The target is a BRCT domain-containing protein from Pentapetalae.

Target sequence: MMNTKPFQGTNVFMSRNLVPPEIFDMLHDALKQNGAQVFLCCDPSRNGPHDYHVISSSDHEKFDDLRAKGCQLVGPQCVVYCAKERRPLPEQGYTCCLAMDGVKVLASGFEMDEKAEIEKLVTSMAGILQTKASPDVSFVVVKNVLAAKYKWALNTLKKPIVSISWLYQCRNEHRVVPQDSFRVLPFSGLTICVTGILADERKEMQEHIMQNGGNYSAELTKKCTHLIAEISFALIKEHLQLPF

Starting binder sequence: GRRWAAVIDIDRPREEFTIEIQSPRAPPVAATVAYGSRIERRLVTDDGVIIDLVAEVYRDGDDLVLDLTITFPDGRYRMRVRLGRITATYERLN

Predicted structure:
Amino acid sequence: MMNTKPFQGTNVFMSRNLVPPEIFDMLHDALKQNGAQVFLCCDPSRNGPHDYHVISSSDHEKFDDLRAKGCQLVGPQCVVYCAKERRPLPEQGYTCCLAMDGVKVLASGFEMDEKAEIEKLVTSMAGILQTKASPDVSFVVVKNVLAAKYKWALNTLKKPIVSISWLYQCRNEHRVVPQDSFRVLPFSGLTICVTGILADERKEMQEHIMQNGGNYSAELTKKCTHLIAEISFALIKEHLQLPF
Amino acid sequence: GRRWAAVIDIDRPREEFTIEIQSPRAPPVAATVAYGSRIERRLVTDDGVIIDLVAEVYRDGDDLVLDLTITFPDGRYRMRVRLGRITATYERLN
């Protein structure tokens, strides 16, 4: 008999104190329907390789005790994802609490309140938010290419440079997600005024700027970050380089 | 002649301009001038082209003016950028 329920052989501990009441019954049903043995308690002494504790946040008062006892911790979204995809619960527990264990993130170009939110996202996944450039950084998160650390990240570190949306997706999926669609475009955050070129070349330059994430300005305004002047009245679009 | 472009980075927080001279044949060369300052620079591209740059930033009434003279082997150009009414003018000097 080949009954391959995805949670067969697991013991899952969930307490009404650790799991929001709004999702408790749904989680309980998902676990039981997929073959888990569910215990409606919190028992930190149950820390074997097949024992899992559901906890919704690393901010919960019980989090440190469960982690210190060596319990495998899993978040509600990890349970729902695994049930939907018919996959077993991950060894060493995927959680919003551990997805970035061993990951170092550098954030640049953000205001104080934005950095506080980034720190909460990273640390809630067990990552480390760095404040200084260092070769052991794994990912750089920037608001746009005007960030103080952007050039260093691009030219020296050569690790992924992504938007904050990457962090939100990592939390939603309880893993370090592929970064390709979150990479910051080369002209992101720039407002560029162009002068000294013909009208048809101007339209082509405008399209190039916009395709690379920039804002084109027909006039030099206070919002402009760059003024490009073609001195010989010839377009050099293929060789245009901004300060990065 | 060779096709040149000047890319002017307007750094309002640092109160400076960076003038980057671009061409299709070599990596860019650049110089930075602070507000209220004047610089003279000889820039040499990786392929050996000499570009002389004179840049001055001064006040003219309520306007902050970047006044550039760029000398290439095949021509000399002057540009003024005004940051009060935010205009730019461009002219060939010879």

All structures and outcomes here come from computed predictions, not from measurements.

What happens if the binder's arginine 3 changes to serine, isoleucine 10 to glutamate and glutamine 22 to arginine? Arg3 lies against target Ala234 and Ile236, Ile10 pairs backbones with target Thr225, and Gln22 touches target Leu240 and Gln241.

Prediction: The mutant ranks worse and cannot be placed reliably on the target, so contacts offer no explanation. The starting binder remains the parent sequence, the best so far and the basis for the next mutant.

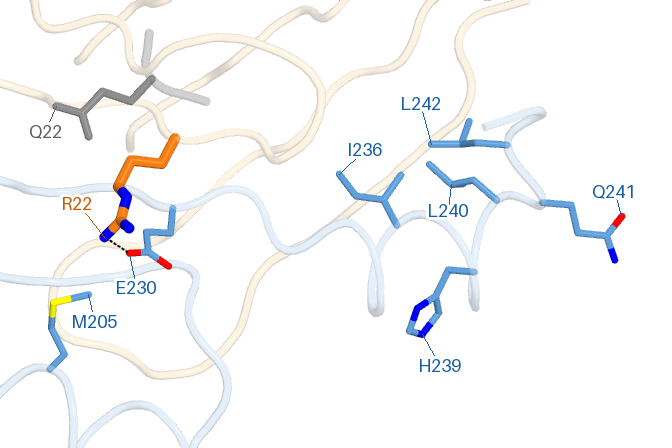
Glutamine 22 to arginine near target Leu240 and Gln241, with the old side chain gray, the new one orange and target residues blue. Dashes in these pictures mark polar contacts in a single prediction; the text follows the consensus of the predictions, so the two can differ.

How does the binder fare with tryptophan 4 to asparagine and isoleucine 8 to glutamine? Trp4, in a loop, shares a backbone hydrogen bond with target Ile231. Ile8, in the first strand, both pairs with and rests against target Leu227.

Prediction: Computed binding goes down, and the pose is uncertain. Polar glutamine may be a poor neighbor for leucine, but either substitution could be responsible.

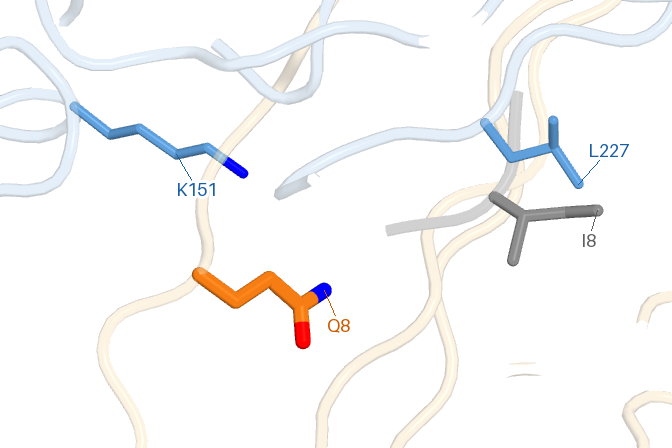
Isoleucine 8 to glutamine, overlaid on the parent's pose, near target Lys151 and Leu227.

What about alanine 5 to glycine, isoleucine 8 to valine and glutamate 20 to phenylalanine? Ala5 touches target Ile236, Ile8 meets target Leu227, and second-strand Glu20 grazes target residues 241 to 243.

Prediction: This combination is predicted to be harmful. No dependable pose emerges, though flexible glycine and shorter valine might loosen the first strand.

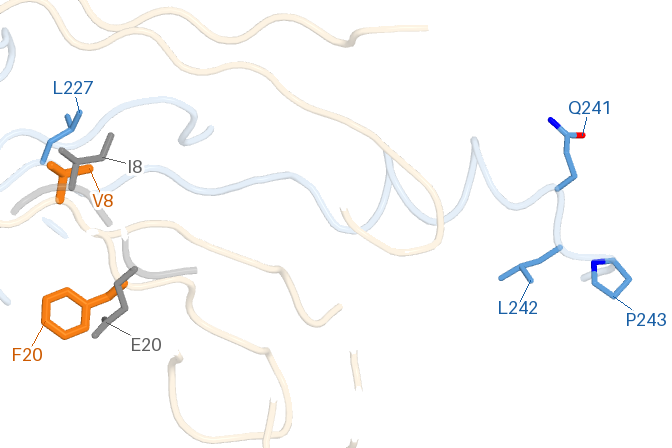
Isoleucine 8 to valine and glutamate 20 to phenylalanine, with target Leu227, Gln241 and Pro243.

What follows from aspartate 9 to phenylalanine, proline 28 to alanine and isoleucine 86 to valine? Asp9 sits against target His226. In the binder's loops, Pro28 brushes target Gln241, while Ile86 touches target Leu220, Thr221 and Lys222.

Prediction: Predicted affinity rises sharply, and this mutant becomes the parent sequence. Phe9 keeps His226 and adds target Pro243 and Phe244, Val86 lets go of Lys222, and Ala28 makes no lasting contact. An aromatic ring probably suits these ring-shaped neighbors better than a charge does, although its effect is not isolated.

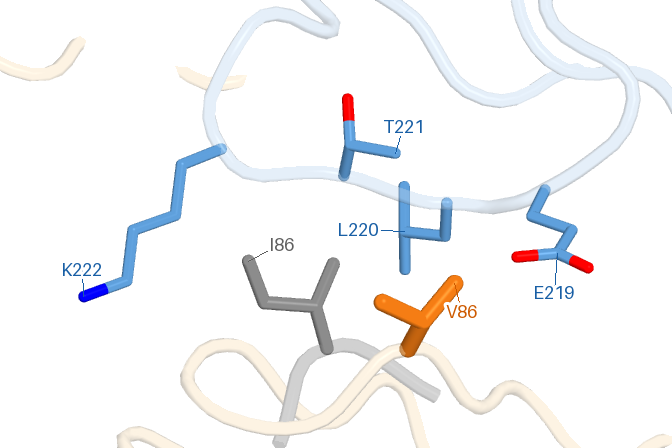
Isoleucine 86 to valine beside target Leu220, Thr221 and Lys222.

How do glutamine 22 to valine and valine 86 to aspartate compare? Gln22 hydrogen-bonds to the backbone of target Gln241, and Val86 touches target Leu220 and Thr221.

Prediction: The modelled interaction gets stronger, and both substitutions are carried forward. In a shifted pose, Asp86 forms a salt bridge with target Lys222, binder Ala88 takes over Leu220 and Thr221, and Val22 has no consistent partner. The charge pairing may help, as may the new seating.

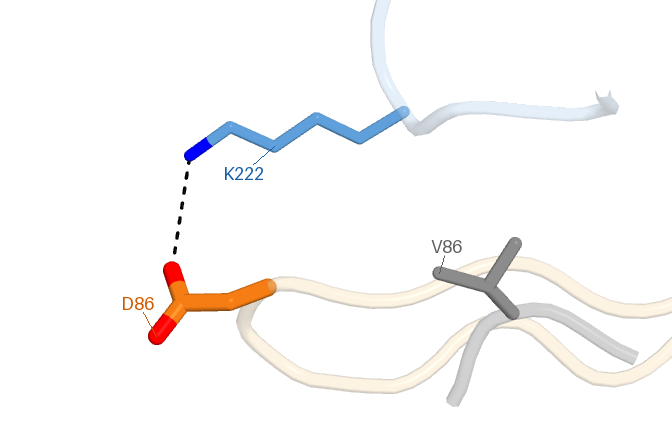
Valine 86 to aspartate near target Lys222, with the old binder overlaid on the new pose.

What is the effect of alanine 5 to phenylalanine, isoleucine 8 to arginine and tyrosine 77 to tryptophan? The old residues touch target Glu230, Leu227 and Ile231, respectively.

Prediction: Computed binding goes down steeply. The binder shifts, and both new aromatic residues reach target Ala229 and Ile231. Arg8 meets target His226 but no longer pairs with Leu227, and the Asp86 salt bridge breaks. Disturbed strand pairing probably outweighs the added packing.

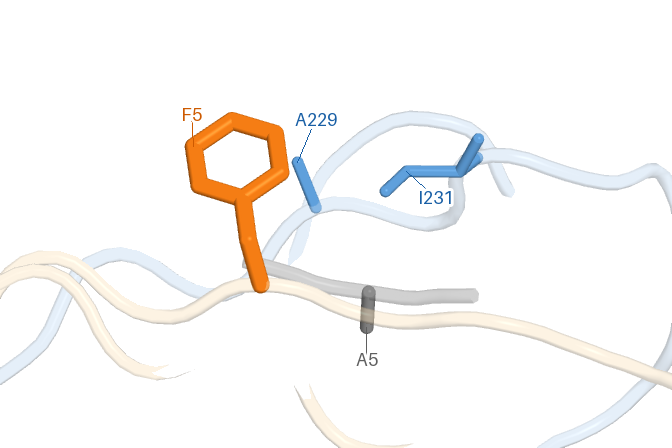
Alanine 5 to phenylalanine near target Ala229 and Ile231, with the old binder overlaid on the new pose.

What if arginine 3 goes to phenylalanine and isoleucine 8 to serine? Arg3 now leans on target Phe233, while Ile8 holds target Leu227.

Prediction: The modelled interaction gets weaker. Phe3 engages target Ile231 and Ser232 in a shifted pose, but Ser8 trades Leu227 for target His226, and binder Trp4 and Ala6 lose their backbone pairing. Isoleucine's particular size and shape may help keep the strand aligned.

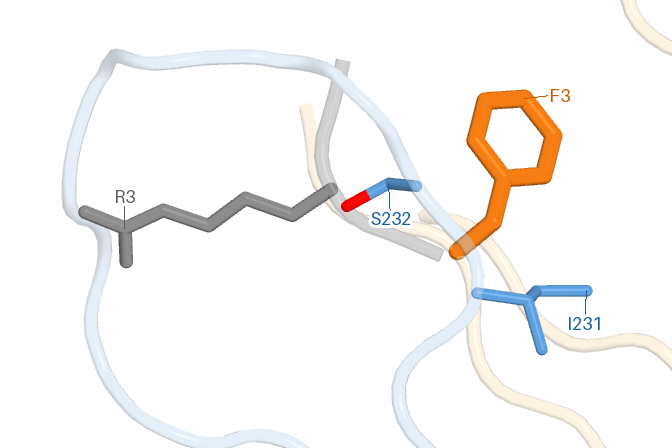
Arginine 3 to phenylalanine near target Ile231 and Ser232, with the old binder overlaid on the new pose.

Where do arginine 3 to lysine, alanine 6 to threonine and arginine 92 to glycine lead? Arg3 touches target Phe233, Ala6 pairs backbones with target Ala229, and Arg92 has no regular target partner.

Prediction: Predicted affinity falls. Lys3 moves to target Ser232 and Leu235, and Thr6 keeps its backbone bond. However, binder Trp4 and Phe72 both release target Ile231, which may account for the loss.

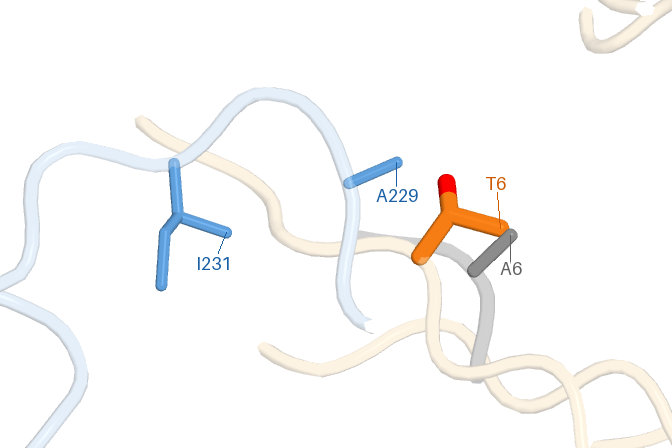
Alanine 6 to threonine beside target Ala229 and Ile231.

How about valine 7 to tryptophan, isoleucine 10 to glutamine and proline 24 to serine? Val7 rests on target Ile228, Ile10 pairs with and touches target Thr225, and Pro24 meets target His239.

Prediction: This mutant ranks worse. Trp7 spreads across target His226, Ile228 and Pro243, but Gln10 and Ser24 only skim their partners. The Asp86 salt bridge also goes, suggesting a looser hold around target residues 222 to 225.

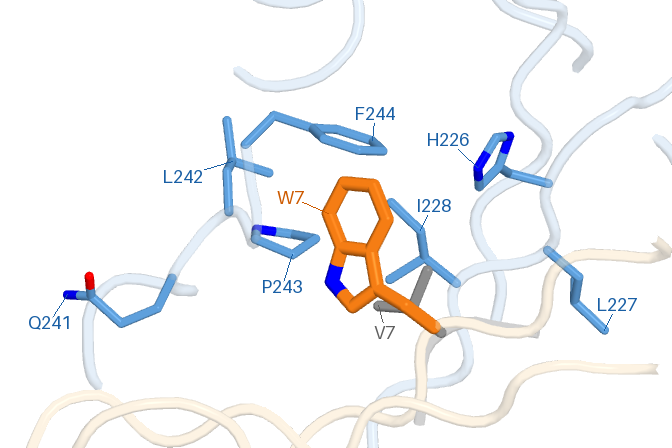
Valine 7 to tryptophan among target His226, Ile228 and Pro243.

What comes of phenylalanine 9 to isoleucine with arginine 85 to glutamate? In this parent sequence, Phe9 spans target Leu146 and His226, and loop residue Arg85 hardly reaches target Lys222.

Prediction: The pair is predicted to be harmful. The backbone of Glu85 hydrogen-bonds to Lys222, but Ile9 retains only His226. Isoleucine may lack the reach to cover this patch.

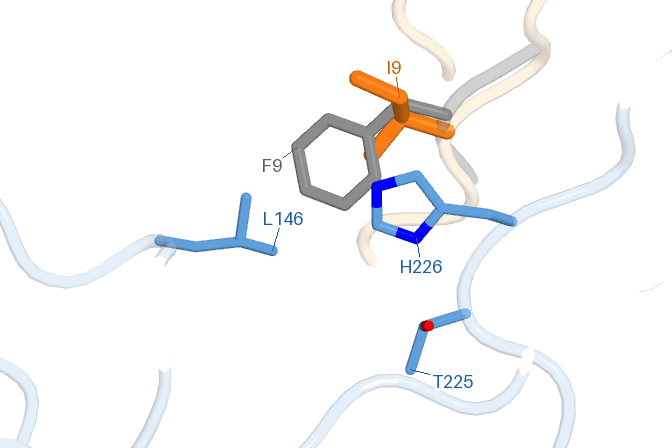
Phenylalanine 9 to isoleucine near target Leu146, Thr225 and His226.

What do alanine 5 to leucine, alanine 6 to valine and alanine 88 to valine do? Ala5 touches target Glu230, Ala6 pairs with target Ala229, and Ala88 lies on target Leu220 and Thr221.

Prediction: They are predicted to be harmless, ranking about level with the parent sequence, which stays. The larger side chains add target Ile228, Ile231 and Lys222, respectively. The pose shifts and binder Arg12 loses its bond to target Cys224, perhaps offsetting those gains.

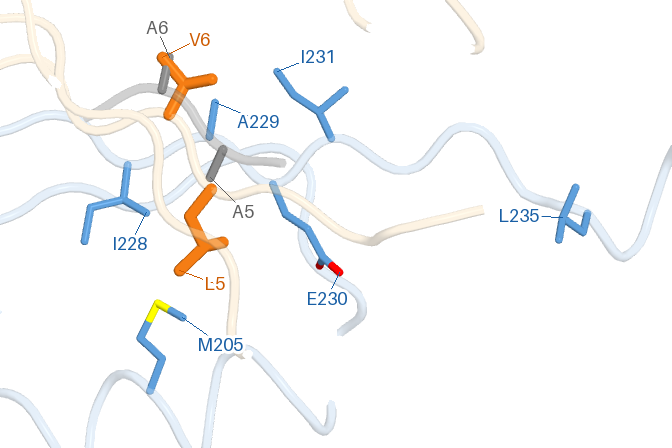
Alanine 5 to leucine and alanine 6 to valine along target Ile228 to Ile231.

How does the design respond to isoleucine 8 to tryptophan, proline 24 to isoleucine and arginine 92 to leucine? Ile8 holds target Leu227, Pro24 touches target His239, and Arg92 makes no lasting contact.

Prediction: It ranks far worse, with no trustworthy pose to show why. Tryptophan may be too bulky beside Leu227, which would fit a narrow preference for isoleucine.

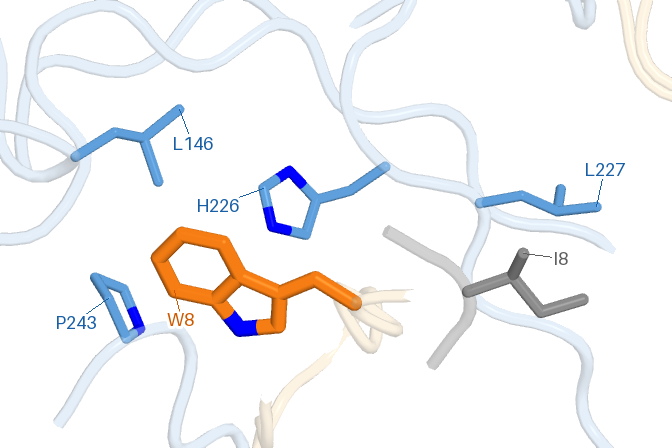
Isoleucine 8 to tryptophan, overlaid on the parent's pose, near target His226 and Leu227.

What if phenylalanine 9 changes to valine and valine 81 to alanine? Phe9 touches target Leu146 and His226, while seventh-strand Val81 grazes target Leu220 and Leu227.

Prediction: Computed binding goes down. Ala81 remains at the margin, and Val9 keeps only His226. As with isoleucine, a short side chain that branches near the backbone seems to cover too little.

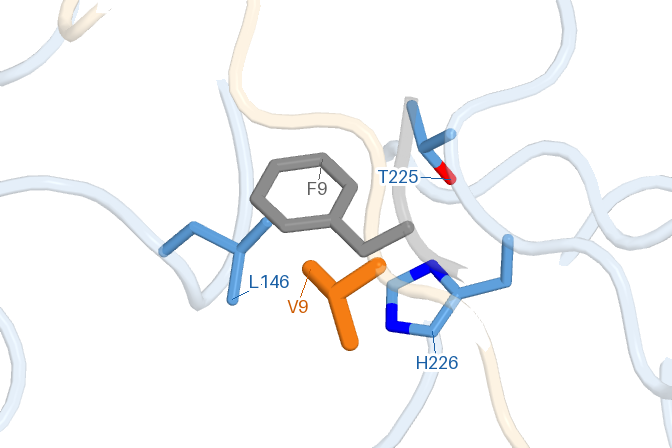
Phenylalanine 9 to valine near target Leu146, Thr225 and His226.

And phenylalanine 9 to leucine, with valine 22 to leucine and tyrosine 77 to phenylalanine? Phe9 has the same partners, Val22 has no steady one, and Tyr77 touches target Ile231.

Prediction: Predicted affinity is about unchanged, and the parent sequence is kept. Leu9 reaches target His226 and Phe244, Leu22 finds target Leu235, and Phe77 covers target Ala229 and Ile231. Leucine may extend far enough to stand in for the ring, though the other substitutions could mask a cost.

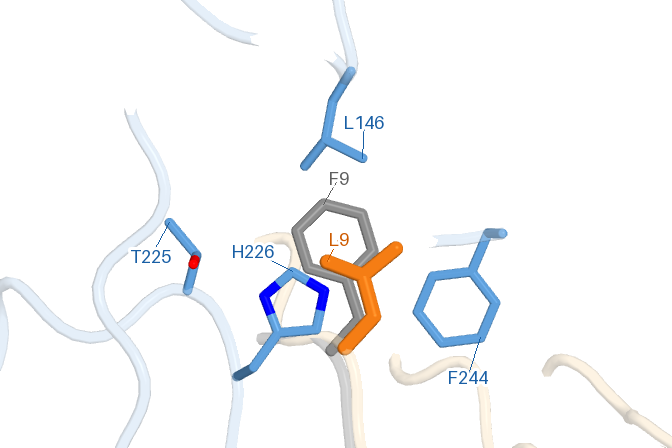
Phenylalanine 9 to leucine near target Leu146, His226 and Phe244.

What results from alanine 6 to proline and arginine 92 to lysine? Ala6 pairs with target Ala229, while eighth-strand Arg92 has no firm contact.

Prediction: The modelled interaction gets much weaker. Pro6 retains a backbone bond to Ala229 and Lys92 stays unengaged, but binder Trp4 and Phe72 lose target Ile231. Proline is rigid and lacks an amide hydrogen, so it plausibly distorts this end of the strand.

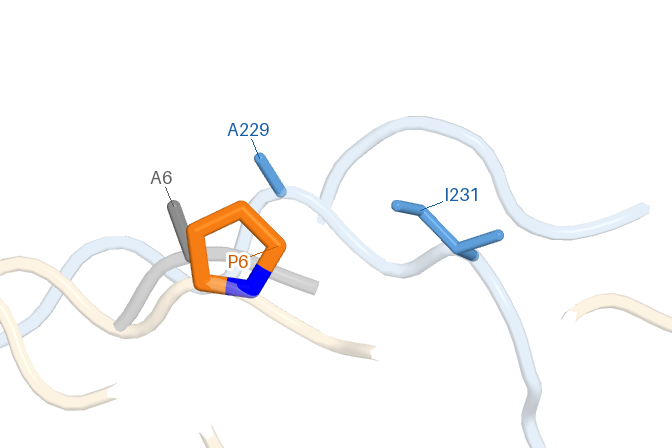
Alanine 6 to proline beside target Ala229 and Ile231.

What about alanine 28 to proline, phenylalanine 72 to leucine and tyrosine 77 to phenylalanine? Ala28 has no regular partner, while Phe72 and Tyr77, on neighboring strands, both touch target Ile231.

Prediction: Computed binding goes up, making this the parent sequence. Leu72 and Phe77 keep Ile231 and add target Phe233, the restored Pro28 brushes target Pro243, and binder Arg3 gains target Glu230, Ile236 and Glu238. A closer nonpolar fit around Ile231 and Phe233 is a likely reason, though no single substitution can be credited.

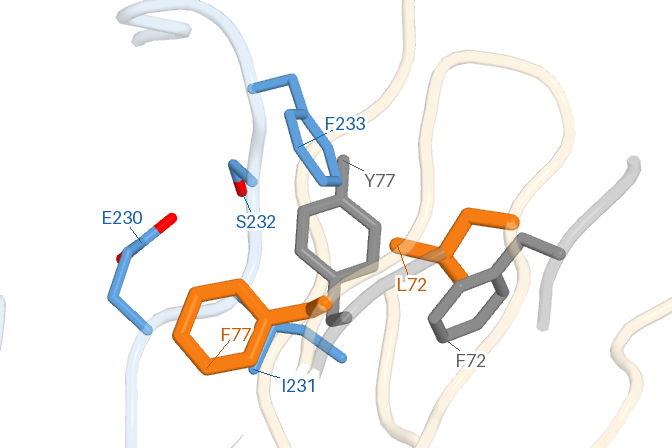
Tyrosine 77 to phenylalanine and phenylalanine 72 to leucine near target Ile231 and Phe233.

How do alanine 6 to glutamine and valine 7 to tryptophan fare? Ala6 pairs with target Ala229 and touches target Ile231. Val7 now nestles among target Ile228, Pro243 and Phe244.

Prediction: Together they rank worse. Gln6 keeps its partners, while Trp7 holds Ile228 but exchanges Pro243 and Phe244 for target Phe187. Binder Arg3, Trp4 and Arg12 each lose a hydrogen bond, so extra bulk may unsettle both ends of the strand.

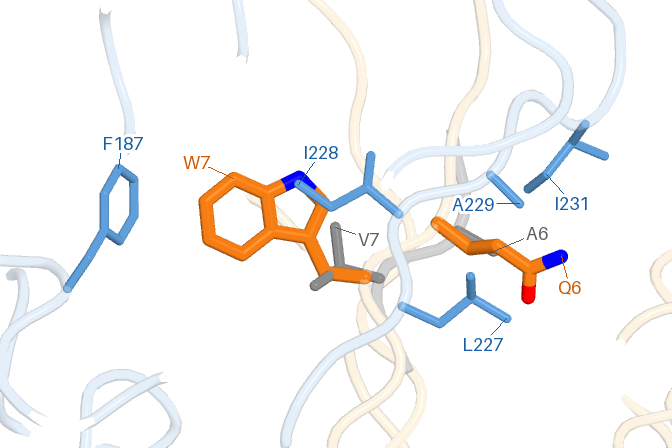
Valine 7 to tryptophan and alanine 6 to glutamine near target Phe187, Ile228 and Ala229, with the old binder overlaid on the new pose.

What happens with alanine 5 to isoleucine and glutamate 20 to isoleucine? Ala5 now touches target Leu240, and Glu20 rests on target Pro243.

Prediction: Predicted affinity falls. Both positions keep their partners, and Ile5 adds target Ala229 and Glu230. Elsewhere, binder Phe9, Asp74 and Tyr90 lose target Leu146, Phe233 and Ala229, respectively, hinting that the local gain disturbs the wider fit.

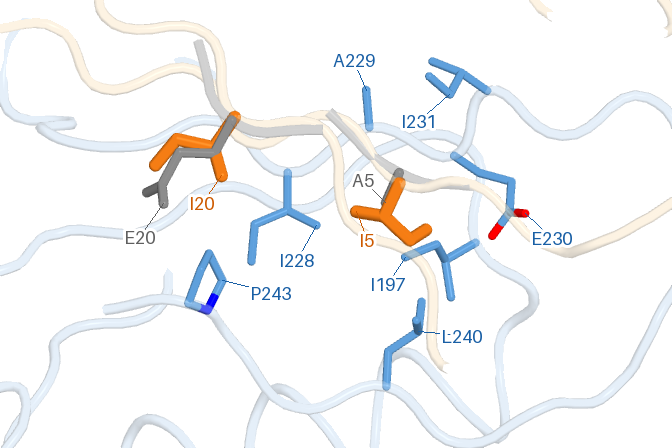
Alanine 5 to isoleucine and glutamate 20 to isoleucine near target Glu230, Leu240 and Pro243.

The best design overall ranks far better than the start. It carries aspartate 9 to phenylalanine, glutamine 22 to valine, phenylalanine 72 to leucine, tyrosine 77 to phenylalanine and isoleucine 86 to aspartate.

Final binder sequence: GRRWAAVIFIDRPREEFTIEIVSPRAPPVAATVAYGSRIERRLVTDDGVIIDLVAEVYRDGDDLVLDLTITLPDGRFRMRVRLGRDTATYERLN

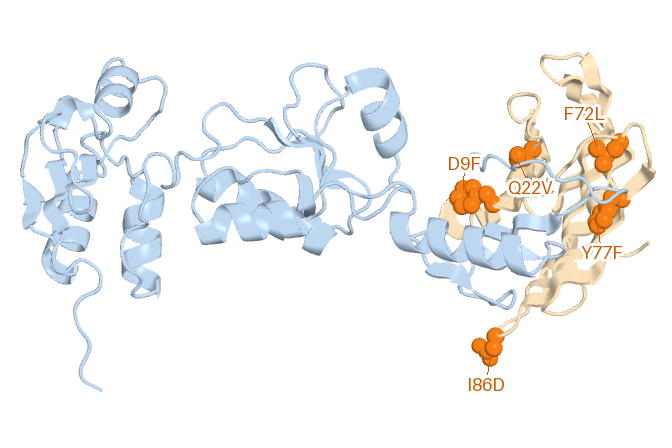
The final complex, with the target pale blue, the binder pale orange and side chains that differ from the start as orange spheres.

The predictions favor a binder whose residues 4, 6, 8 and 10 pair backbones with target Ile231, Ala229, Leu227 and Thr225. Arginines flank this stretch: binder Arg3 forms salt bridges with target Glu201 and Glu230, and binder Arg12 bonds to the backbone of target Lys222 and Cys224. Between them, the favored side chains are alanine at 5 and 6, valine at 7, isoleucine at 8 and 10, and a far-reaching nonpolar group at 9, either phenylalanine or possibly leucine.

Beyond that strand, the models favor nonpolar residues at binder positions 72 and 77, facing target Ile231 and Phe233. Aspartate is accommodated at 86, although its salt bridge is not among the final design's contacts.

Because substitutions always come in groups, the warnings are inferences. The predictions argue against replacing binder Ile8, and against proline at 6, tryptophan at 7, and valine or isoleucine at 9. Enlarging positions 5 and 6 is at best neutral in these mutants. Added packing seems most useful when it leaves the backbone pairing intact.